The target is a TIGR02444 family protein from Kordiimonas sediminis.

Target sequence: MKDAFLDAQDRFGMDINLALLFLYLDQHNKHLTGDTIKELYSLSHHWQSVHLAPLRQRRRSAQGTADYDDLKAQELRLEKQEQKALVAACKPCDGSGRLAAEYLKSLALPQTLQAKLLKLKSQD

Starting minibinder: SAEEEIEEAIEELERAMKKFKKDPEKYEAKFKEAIILLSILMMRDRKDRDYDGNKEVYRKAKRVLERAFAELKKAKKKKKKKKKKN

Co-folded model of the target and the binder:
């Protein structure tokens, strides 16, 4: 499971935080308006392009050096901040949807990878 | 650490639940946000690490989430009865 999420992030630009939020909403029978979905995609793109992608590039380049752990800690702090921003912008209403499946499809992930990611449950 | 993040999210949910119980209309959005945050943190930990459902922090998180869902259900039921009588 861990490797599938990292593969989707690193090879296909998936925002793990957005994917997890959509999995939660789908599994709890929550839906979003089209405008909210667009806002979440925009927030995700902003956080990924402005903050996380540049930092991840720095972290990967620092692998095996003394800087790696500090860069990974910075990455985790930014991911936490983005997570809170996405949840705060999320305005769920009751209803069924396929938010995660549509997001993964929009990224053109291989079907086998999509199937693995969609199996993560919010509860056991 | 992941356990510290979950403990912080539990505390935030407990504070939001207390406020929601006193003034549901004002604090419903914040209460729902805290529920989602804690739920997602447990999903993140499950995907990244061996999830040990016997660890006390995860058991506490599950109990708090169950109480939170019950409070939302209770408030939704009250809102439905009030609307029906109007």
């Amino acid at each position: 499971m861990k490797d599938a999420f990292l593969d989707a992030q690193d090879r296909f630009g998936m925002d793990i935080n957005l994917a997890l939020l959509f999995l939660y909403l789908d599994q709890h029978n929550k839906h979003l308006t089209g405008d909210t979905i667009k806002e979440l995609y925009s927030l995700s793109h902003h956080w990924q392009s402005v903050h996380l992608a540049p930092l991840r590039q720095r972290r990967r380049s620092a692998q095996g050096t003394a800087d790696y752990d500090d860069l990974k800690a910075q990455e985790l702090r930014l991911e936490k901040q983005e997570q809170k921003a996405l949840v705060a912008a999320c305005k769920p209403c009751d209803g069924s949807g396929r938010l995660a499946a549509e997001y993964l499809k929009s990224l053109a992930l291989p079907q086998t990878l999509q199937a693995k990611l969609l199996k993560l449950k919010s509860q056991d | 650490s992941a356990e510290e993040e979950i403990e912080e999210a539990i505390e935030e949910l407990e504070r939001a639940m207390k406020k929601f119980k006193k003034d549901p209309e004002k604090y419903e959005a914040k209460f729902k946000e805290a529920i989602i945050l804690l739920s997602i943190l447990m999903m993140r930990d499950r995907k990244d690490r061996d999830y040990d459902g016997n660890k006390e922090v995860y058991r506490k998180a599950k109990r708090v989430l169950e109480r939170a869902f019950a409070e939302l259900k209770k408030a939704k039921k009250k809102k439905k009865k009030k609307k029906k009588k109007n």

Every structure and effect described here is computed rather than measured, with each outcome resting on how a structure prediction model rates the interface.

## Step 1: Position 46

What happens when R46E reverses a charge in the binder's second helix? The mutation is predicted to diminish binding. R46 lies against the target's L120, hydrogen-bonds to the backbone of K121 and forms a salt bridge with D124. Glutamate only grazes Q123, and binder M43 also loses the target's L120 and S122. An acid probably suits this spot poorly, since it cannot donate that hydrogen bond and would repel D124. The starting sequence remains the working design.

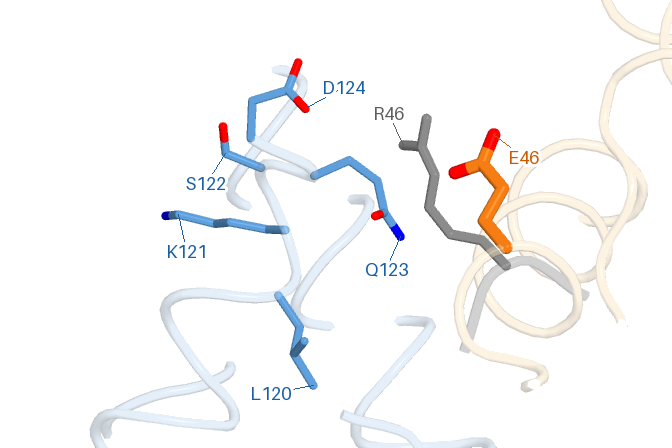
R46E beside target residues L120 to D124, with the old side chain in gray, the new one in orange and the target's residues in blue. In every panel, a dashed line is a polar contact in that particular model; some don't hold up in repeat predictions, and the text doesn't count them.

## Step 2: Positions 36, 40 and 47

How do I36Y, I40F and K47Q fare together? They are expected to hurt badly and are dropped. In the working design, I36 rests on the target's Y24 and V87, I40 on L20 and L21, and K47 on F5 and L120. The variant cannot be placed reliably, so its contacts are unknown. The aromatic rings may crowd a closely fitted surface, but no single mutation can be blamed.

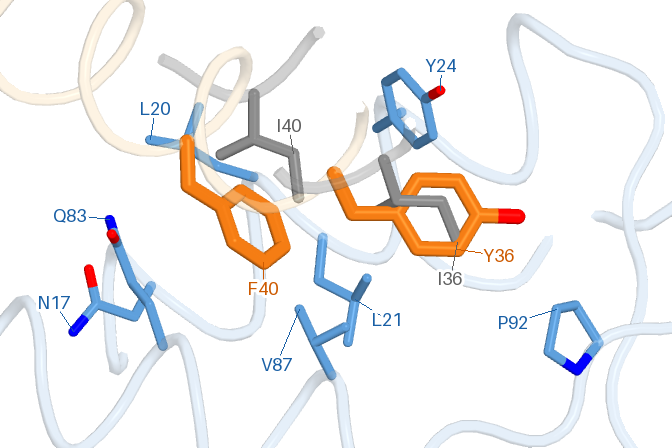
I36Y and I40F near the target's L20, L21, Y24 and V87.

## Step 3: Positions 40, 44 and 69

What about I40Q, R44A and F69L? This set is predicted to diminish binding sharply, again leaving no trustworthy docked arrangement. Glutamine would put a polar group against the target's L20 and L21, while alanine cannot make R44's salt bridge to the target's E79. Either could matter; binder F69 has only faint contacts to lose. The working design stays.

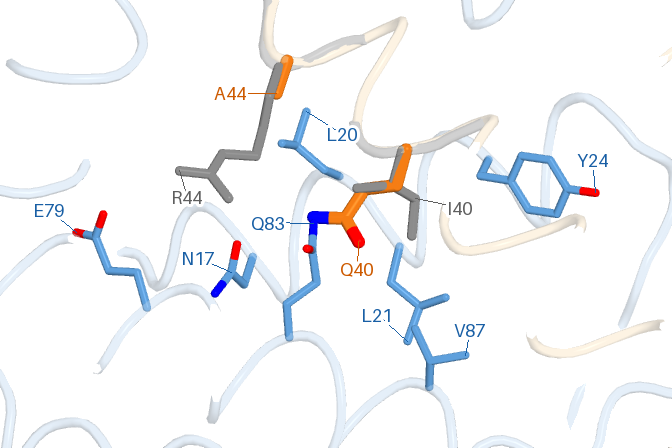
I40Q and R44A laid onto the earlier design's pose, near the target's L20, L21 and E79.

## Step 4: Position 76

Does K76R, which keeps a positive charge in the binder's third helix, make a difference? It is predicted to boost binding and enters the working design. Both side chains form a salt bridge with the target's D94. Elsewhere, binder D48 gains one with the target's K2, and binder R46 slips off L120. Arginine's broad charged group may pair better with aspartate, though the contacts do not clearly explain the gain.

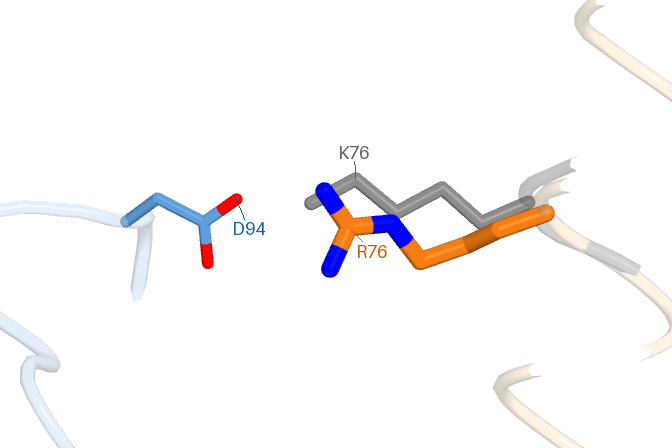
K76R with the target's D94.

## Step 5: Positions 46 and 76

What follows from combining R46E with R76I? The pair is expected to hurt greatly and is discarded. It removes the arginines that pair with the target's D124 and D94, and the model finds no convincing placement for the binder. R46E is unfavorable alone in step 1, so the share due to R76I is uncertain.

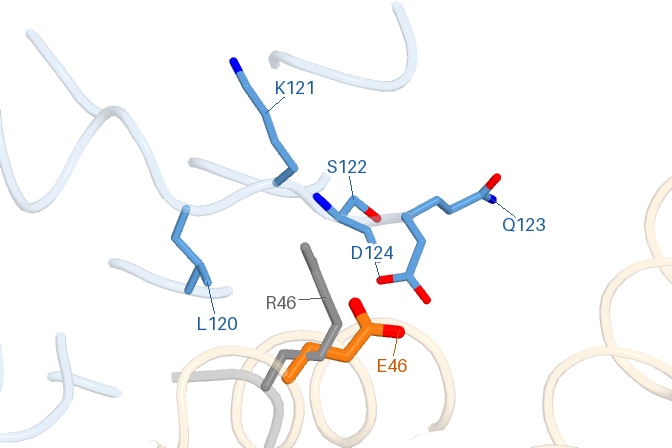
R46E laid onto the earlier design's pose, beside target residues L120 to D124.

## Step 6: Position 48

Does it matter if D48E lengthens an acidic side chain in a binder loop? The mutation is predicted to diminish binding, so D48 stays. Aspartate pairs with the target's K2, whereas glutamate finds no lasting partner. Binder K47 also loses its backbone hydrogen bond to K2, and binder K62 its salt bridge to the target's D124. The loop appears sensitive to length even when charge is preserved.

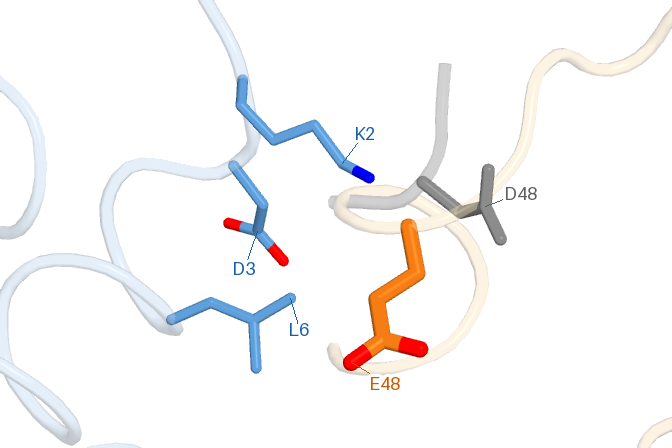
D48E near the target's K2, D3 and L6.

## Step 7: Positions 40 and 62

How does the binder respond to I40F with K62M? A large loss of binding is predicted, with no dependable model of the complex, and neither mutation is kept. Phenylalanine may be too bulky against the target's L20 and L21, which would also fit step 2. However, methionine cannot maintain K62's salt bridge to the target's D124, so the cause remains open.

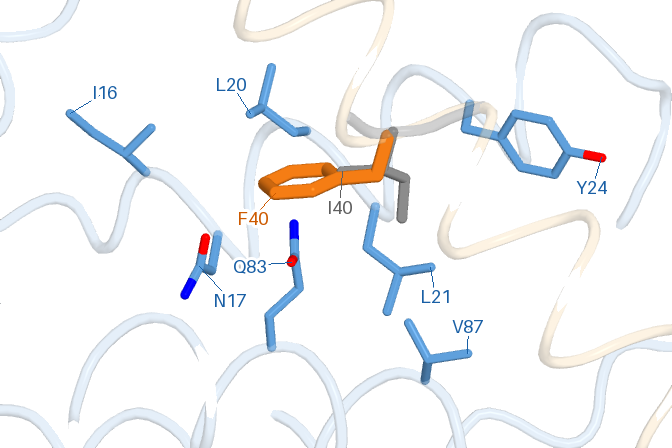
I40F laid onto the earlier design's pose, near the target's L20, L21 and Y24.

## Step 8: Positions 44 and 47

What if R44L and K47I replace two charges in the second helix with hydrocarbon? Together they are predicted to boost binding, and both join the working design. L44 keeps arginine's contact with the target's L20. I47 still meets the target's K2 and F5 and adds L20 and L120, although lysine's contact with M1 and the backbone hydrogen bond to K2 disappear. Binder E5 also gains the target's L76 and K80. A better match to this nonpolar patch plausibly explains the result, but neither mutation is tested alone.

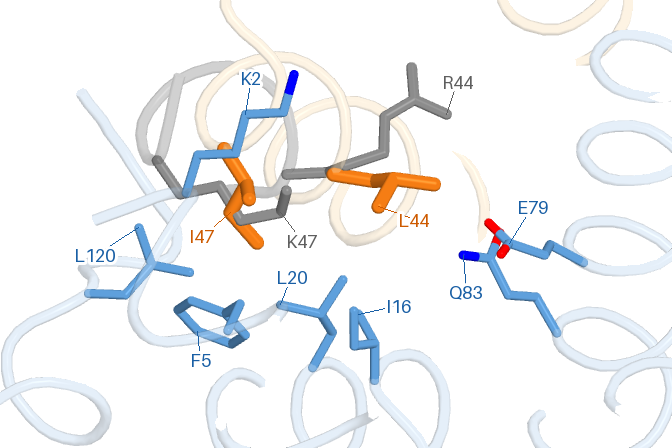
R44L and K47I among the target's K2, F5, I16, L20 and L120.

## Step 9: Positions 37 and 46

Where do L37F and R46I lead? They are expected to hurt, and the working design is unchanged. F37 retains leucine's contacts with the target's Q83 and K84 and adds K80, but binder E5 loses its polar bonds to K80. I46 merely brushes the target's L120, giving up arginine's hydrogen bonds to the backbone of K121 and S122. That loss echoes step 1, though the ring at 37 may also contribute.

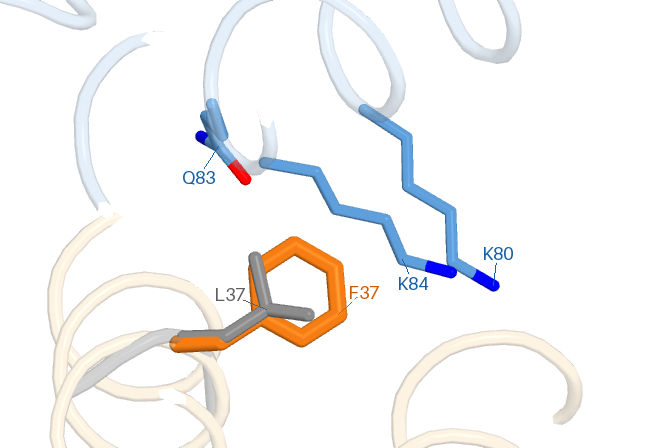
L37F beside the target's K80, Q83 and K84.

## Step 10: Positions 32, 40 and 41

What comes of K32E, I40L and L41M? The trio is predicted to boost binding and becomes part of the working design. Binder K32 sits near the target's like-charged K30, and glutamate turns that pairing into a salt bridge. L40 keeps the target's L20, L21 and Q83, drops Y24 and adds a backbone hydrogen bond to Q83. M41 touches the target's K80, as leucine does, while binder E5 switches its salt bridge from K80 to K84. Relieving the repulsion is an appealing explanation, but the credit cannot be divided.

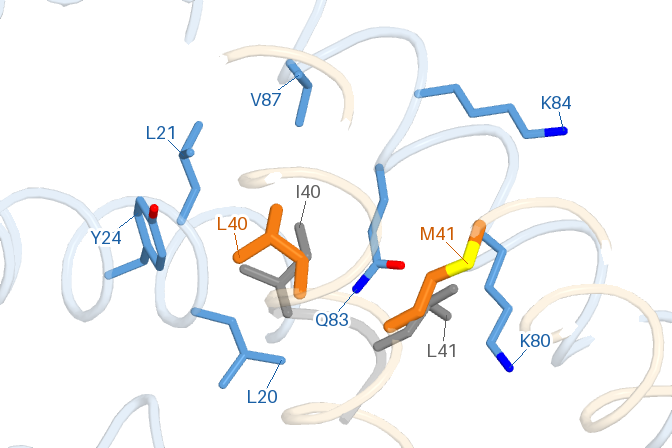
I40L and L41M near the target's L20, L21, Y24, K80 and Q83.

## Step 11: Positions 5, 33 and 44

Do E5Y, E33Q and L44R shift the balance? Predicted binding is about the same, and they are not adopted. In the first helix, Y5 trades the salt bridge with the target's K84 for contact with L76. Q33 stays on the target's V87. R44 keeps the target's L20 and leaves K80, touching I16, hydrogen-bonding to N17 and pairing with E79, but also approaching the positive R56. Gains and losses may cancel.

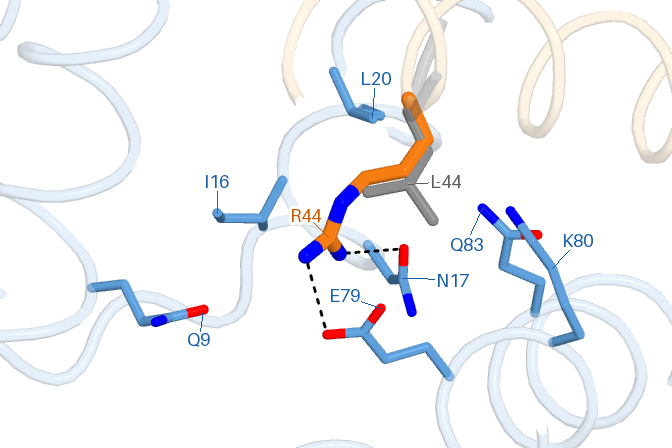
L44R among the target's I16, N17, L20 and E79.

## Step 12: Positions 5 and 44

Do E5Y and L44R behave differently without E33Q? They too are expected neither to help nor to hurt, so the working design holds. Y5 lies along the target's L76, R77 and K80, and R44 repeats its contacts from step 11. Since arginine returns at no evident cost, step 8's gain may owe more to I47, although the surrounding sequence differs.

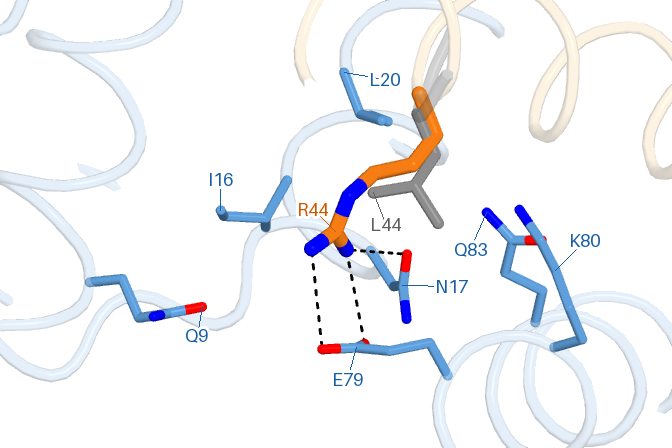
L44R with the target's I16, N17, L20, E79 and K80.

## Step 13: Positions 5 and 33

And E5Y with E33Q, leaving L44 in place? Little change in binding is predicted, and neither is carried forward. Q33 keeps the target's V87, and Y5 again covers L76 and K80 without a salt bridge to K84. The tyrosine ring may recover in surface contact what it gives up in charge pairing.

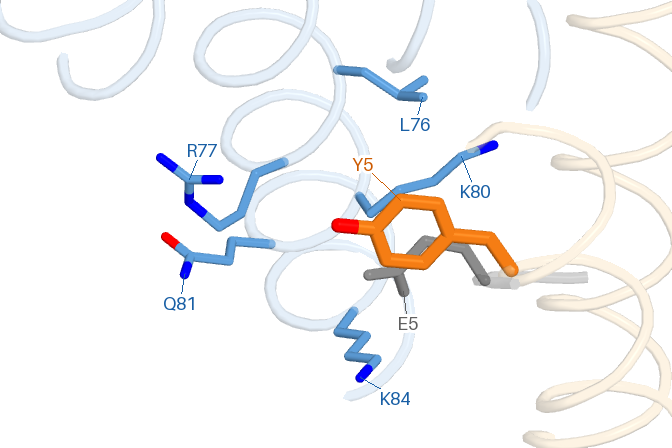
E5Y near the target's L76, K80 and K84.

## Step 14: Positions 33, 44 and 49

What is the effect of E33Q, L44R and R49G? Binding is expected to stay level, so the set is left behind. Q33 adds a hydrogen bond to the backbone of the target's A88, and R44 again engages N17 and E79. In the binder's loop, G49 loses R49's backbone hydrogen bond to the target's K2 and its salt bridge to D3. Those links seem dispensable, or the new bonds offset them.

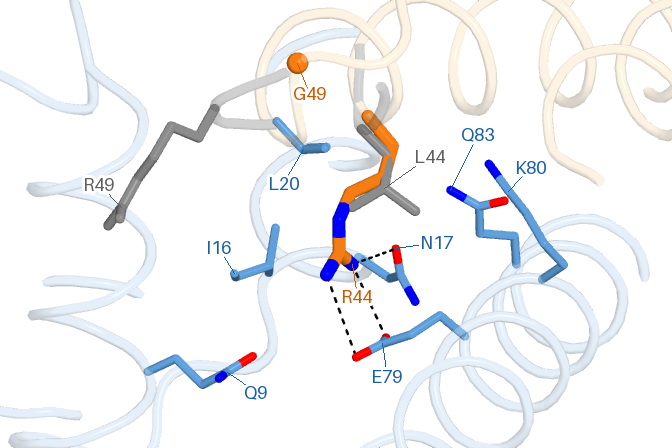
L44R and R49G, with the target's I16, N17, L20 and E79 drawn.

## Step 15: Position 85

Does K85R, near the end of the binder's third helix, register? It is predicted to leave binding essentially unchanged and is not kept. Neither side chain makes lasting contact with the target, so the swap probably has nothing to act on.

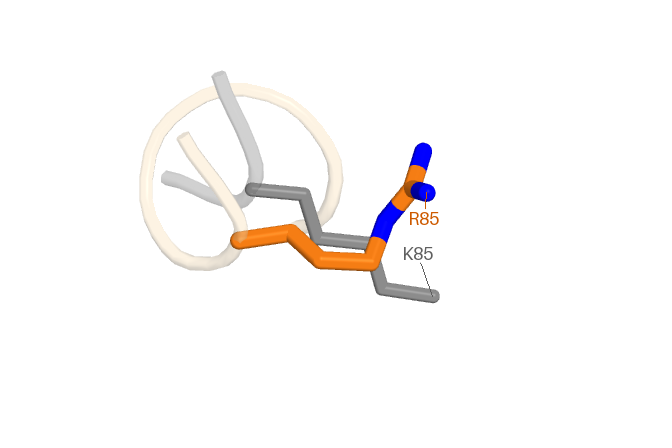
K85R, with no target residue close enough to be drawn.

## Step 16: Positions 44, 53 and 78

How about L44R alongside G53P and K78E? No real effect on binding is expected, and the working design stands. Binder positions 53 and 78 have no steady target partners before or after. R44 again gains the target's N17 and E79 while nearing R56, suggesting that arginine and leucine are comparable ways to cover L20.

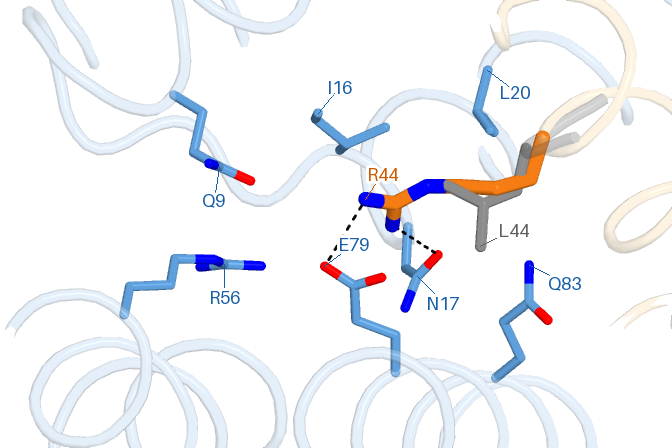
L44R among the target's N17, L20, R56 and E79.

## Step 17: Positions 46 and 47

What do R46F and I47S do at the end of the second helix? They are predicted to diminish binding and are set aside. F46 loses arginine's bonds to the target's K121, S122 and D124 and only skims K2. S47 makes faint contact with the target's K2 and I16, where isoleucine sits against F5, I16 and L120. Losing the polar anchor, the nonpolar contact or both could account for the decline.

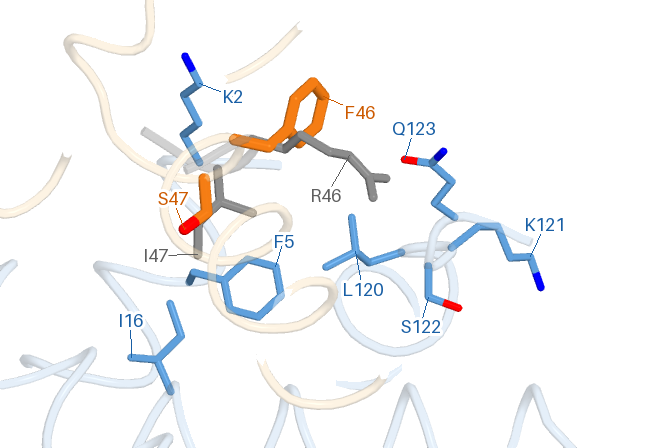
R46F and I47S near the target's F5, I16, L120, K121 and S122.

## Step 18: Position 33

What does E33Q do alone? It is expected to make little difference to binding, so E33 remains. Both side chains rest on the target's V87, which binder L37 now also reaches. The charge at 33 seems unimportant for this contact.

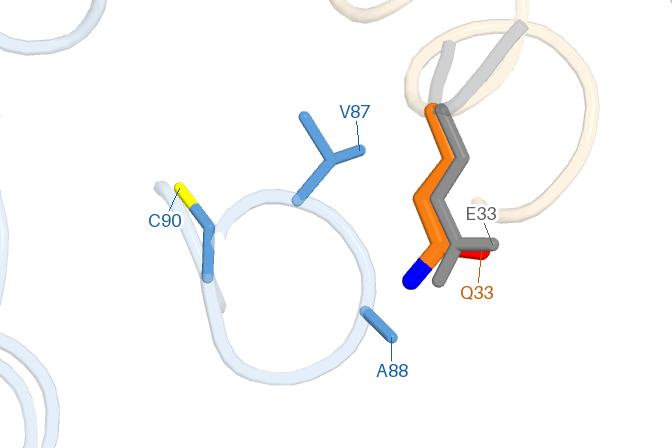
E33Q beside the target's V87, A88 and C90.

## Step 19: Positions 33, 49 and 82

What happens with E33Q, R49G and K82R? Predicted binding hardly moves, and the mutations are not retained. Q33 stays on the target's V87, and binder position 82 has no steady partner with either side chain. G49 again gives up the target's K2 and D3, reinforcing the impression that R49 is optional.

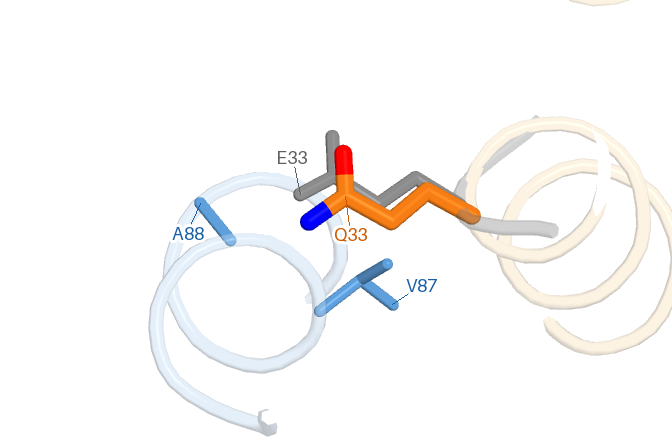
E33Q next to the target's V87 and A88.

## The final design

The best design overall is the one from step 10, carrying K32E, I40L, L41M, R44L, K47I and K76R. It is predicted to bind far better than the start, and its interface is modelled with confidence.

Final sequence: SAEEEIEEAIEELERAMKKFKKDPEKYEAKFEEAIILLSLMMMLDRIDRDYDGNKEVYRKAKRVLERAFAELKKARKKKKKKKKKN

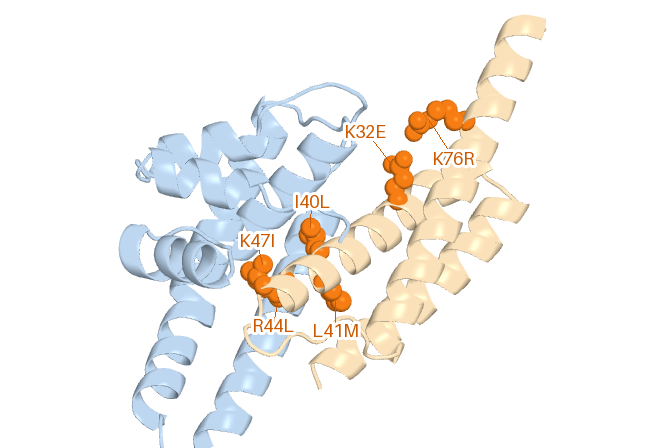
The whole final complex, with the target in pale blue, the binder in pale orange and the side chains that differ from the start as orange spheres.

## What this target wants

The predictions favor a binder whose second helix lays aliphatic side chains along the target. Binder I36, L40 and M43 cover the target's L20, L21, Y24 and V87, while L37 and M41 meet K80, Q83 and K84. I47 fits against the target's F5, I16 and L120, and position 44 accepts leucine or arginine over L20.

Around this core, they favor well-placed charges: binder R46 at the target's K121, S122 and D124, K62 also at D124, E32 opposite K30, and the short D48 beside K2. Arginine is preferred to lysine at binder position 76, although its salt bridge to the target's D94 is absent from the final model, where it sits near K30. Binder positions 5, 33 and 49 appear tolerant, and the changes tried away from the interface offer no gain.

The clearest things to avoid are replacing R46 and lengthening D48. Aromatic rings at binder positions 36, 37 and 40, glutamine at 40 or 47, serine at 47 and alanine at 44 also appear only in designs predicted to bind less well, though always alongside other mutations.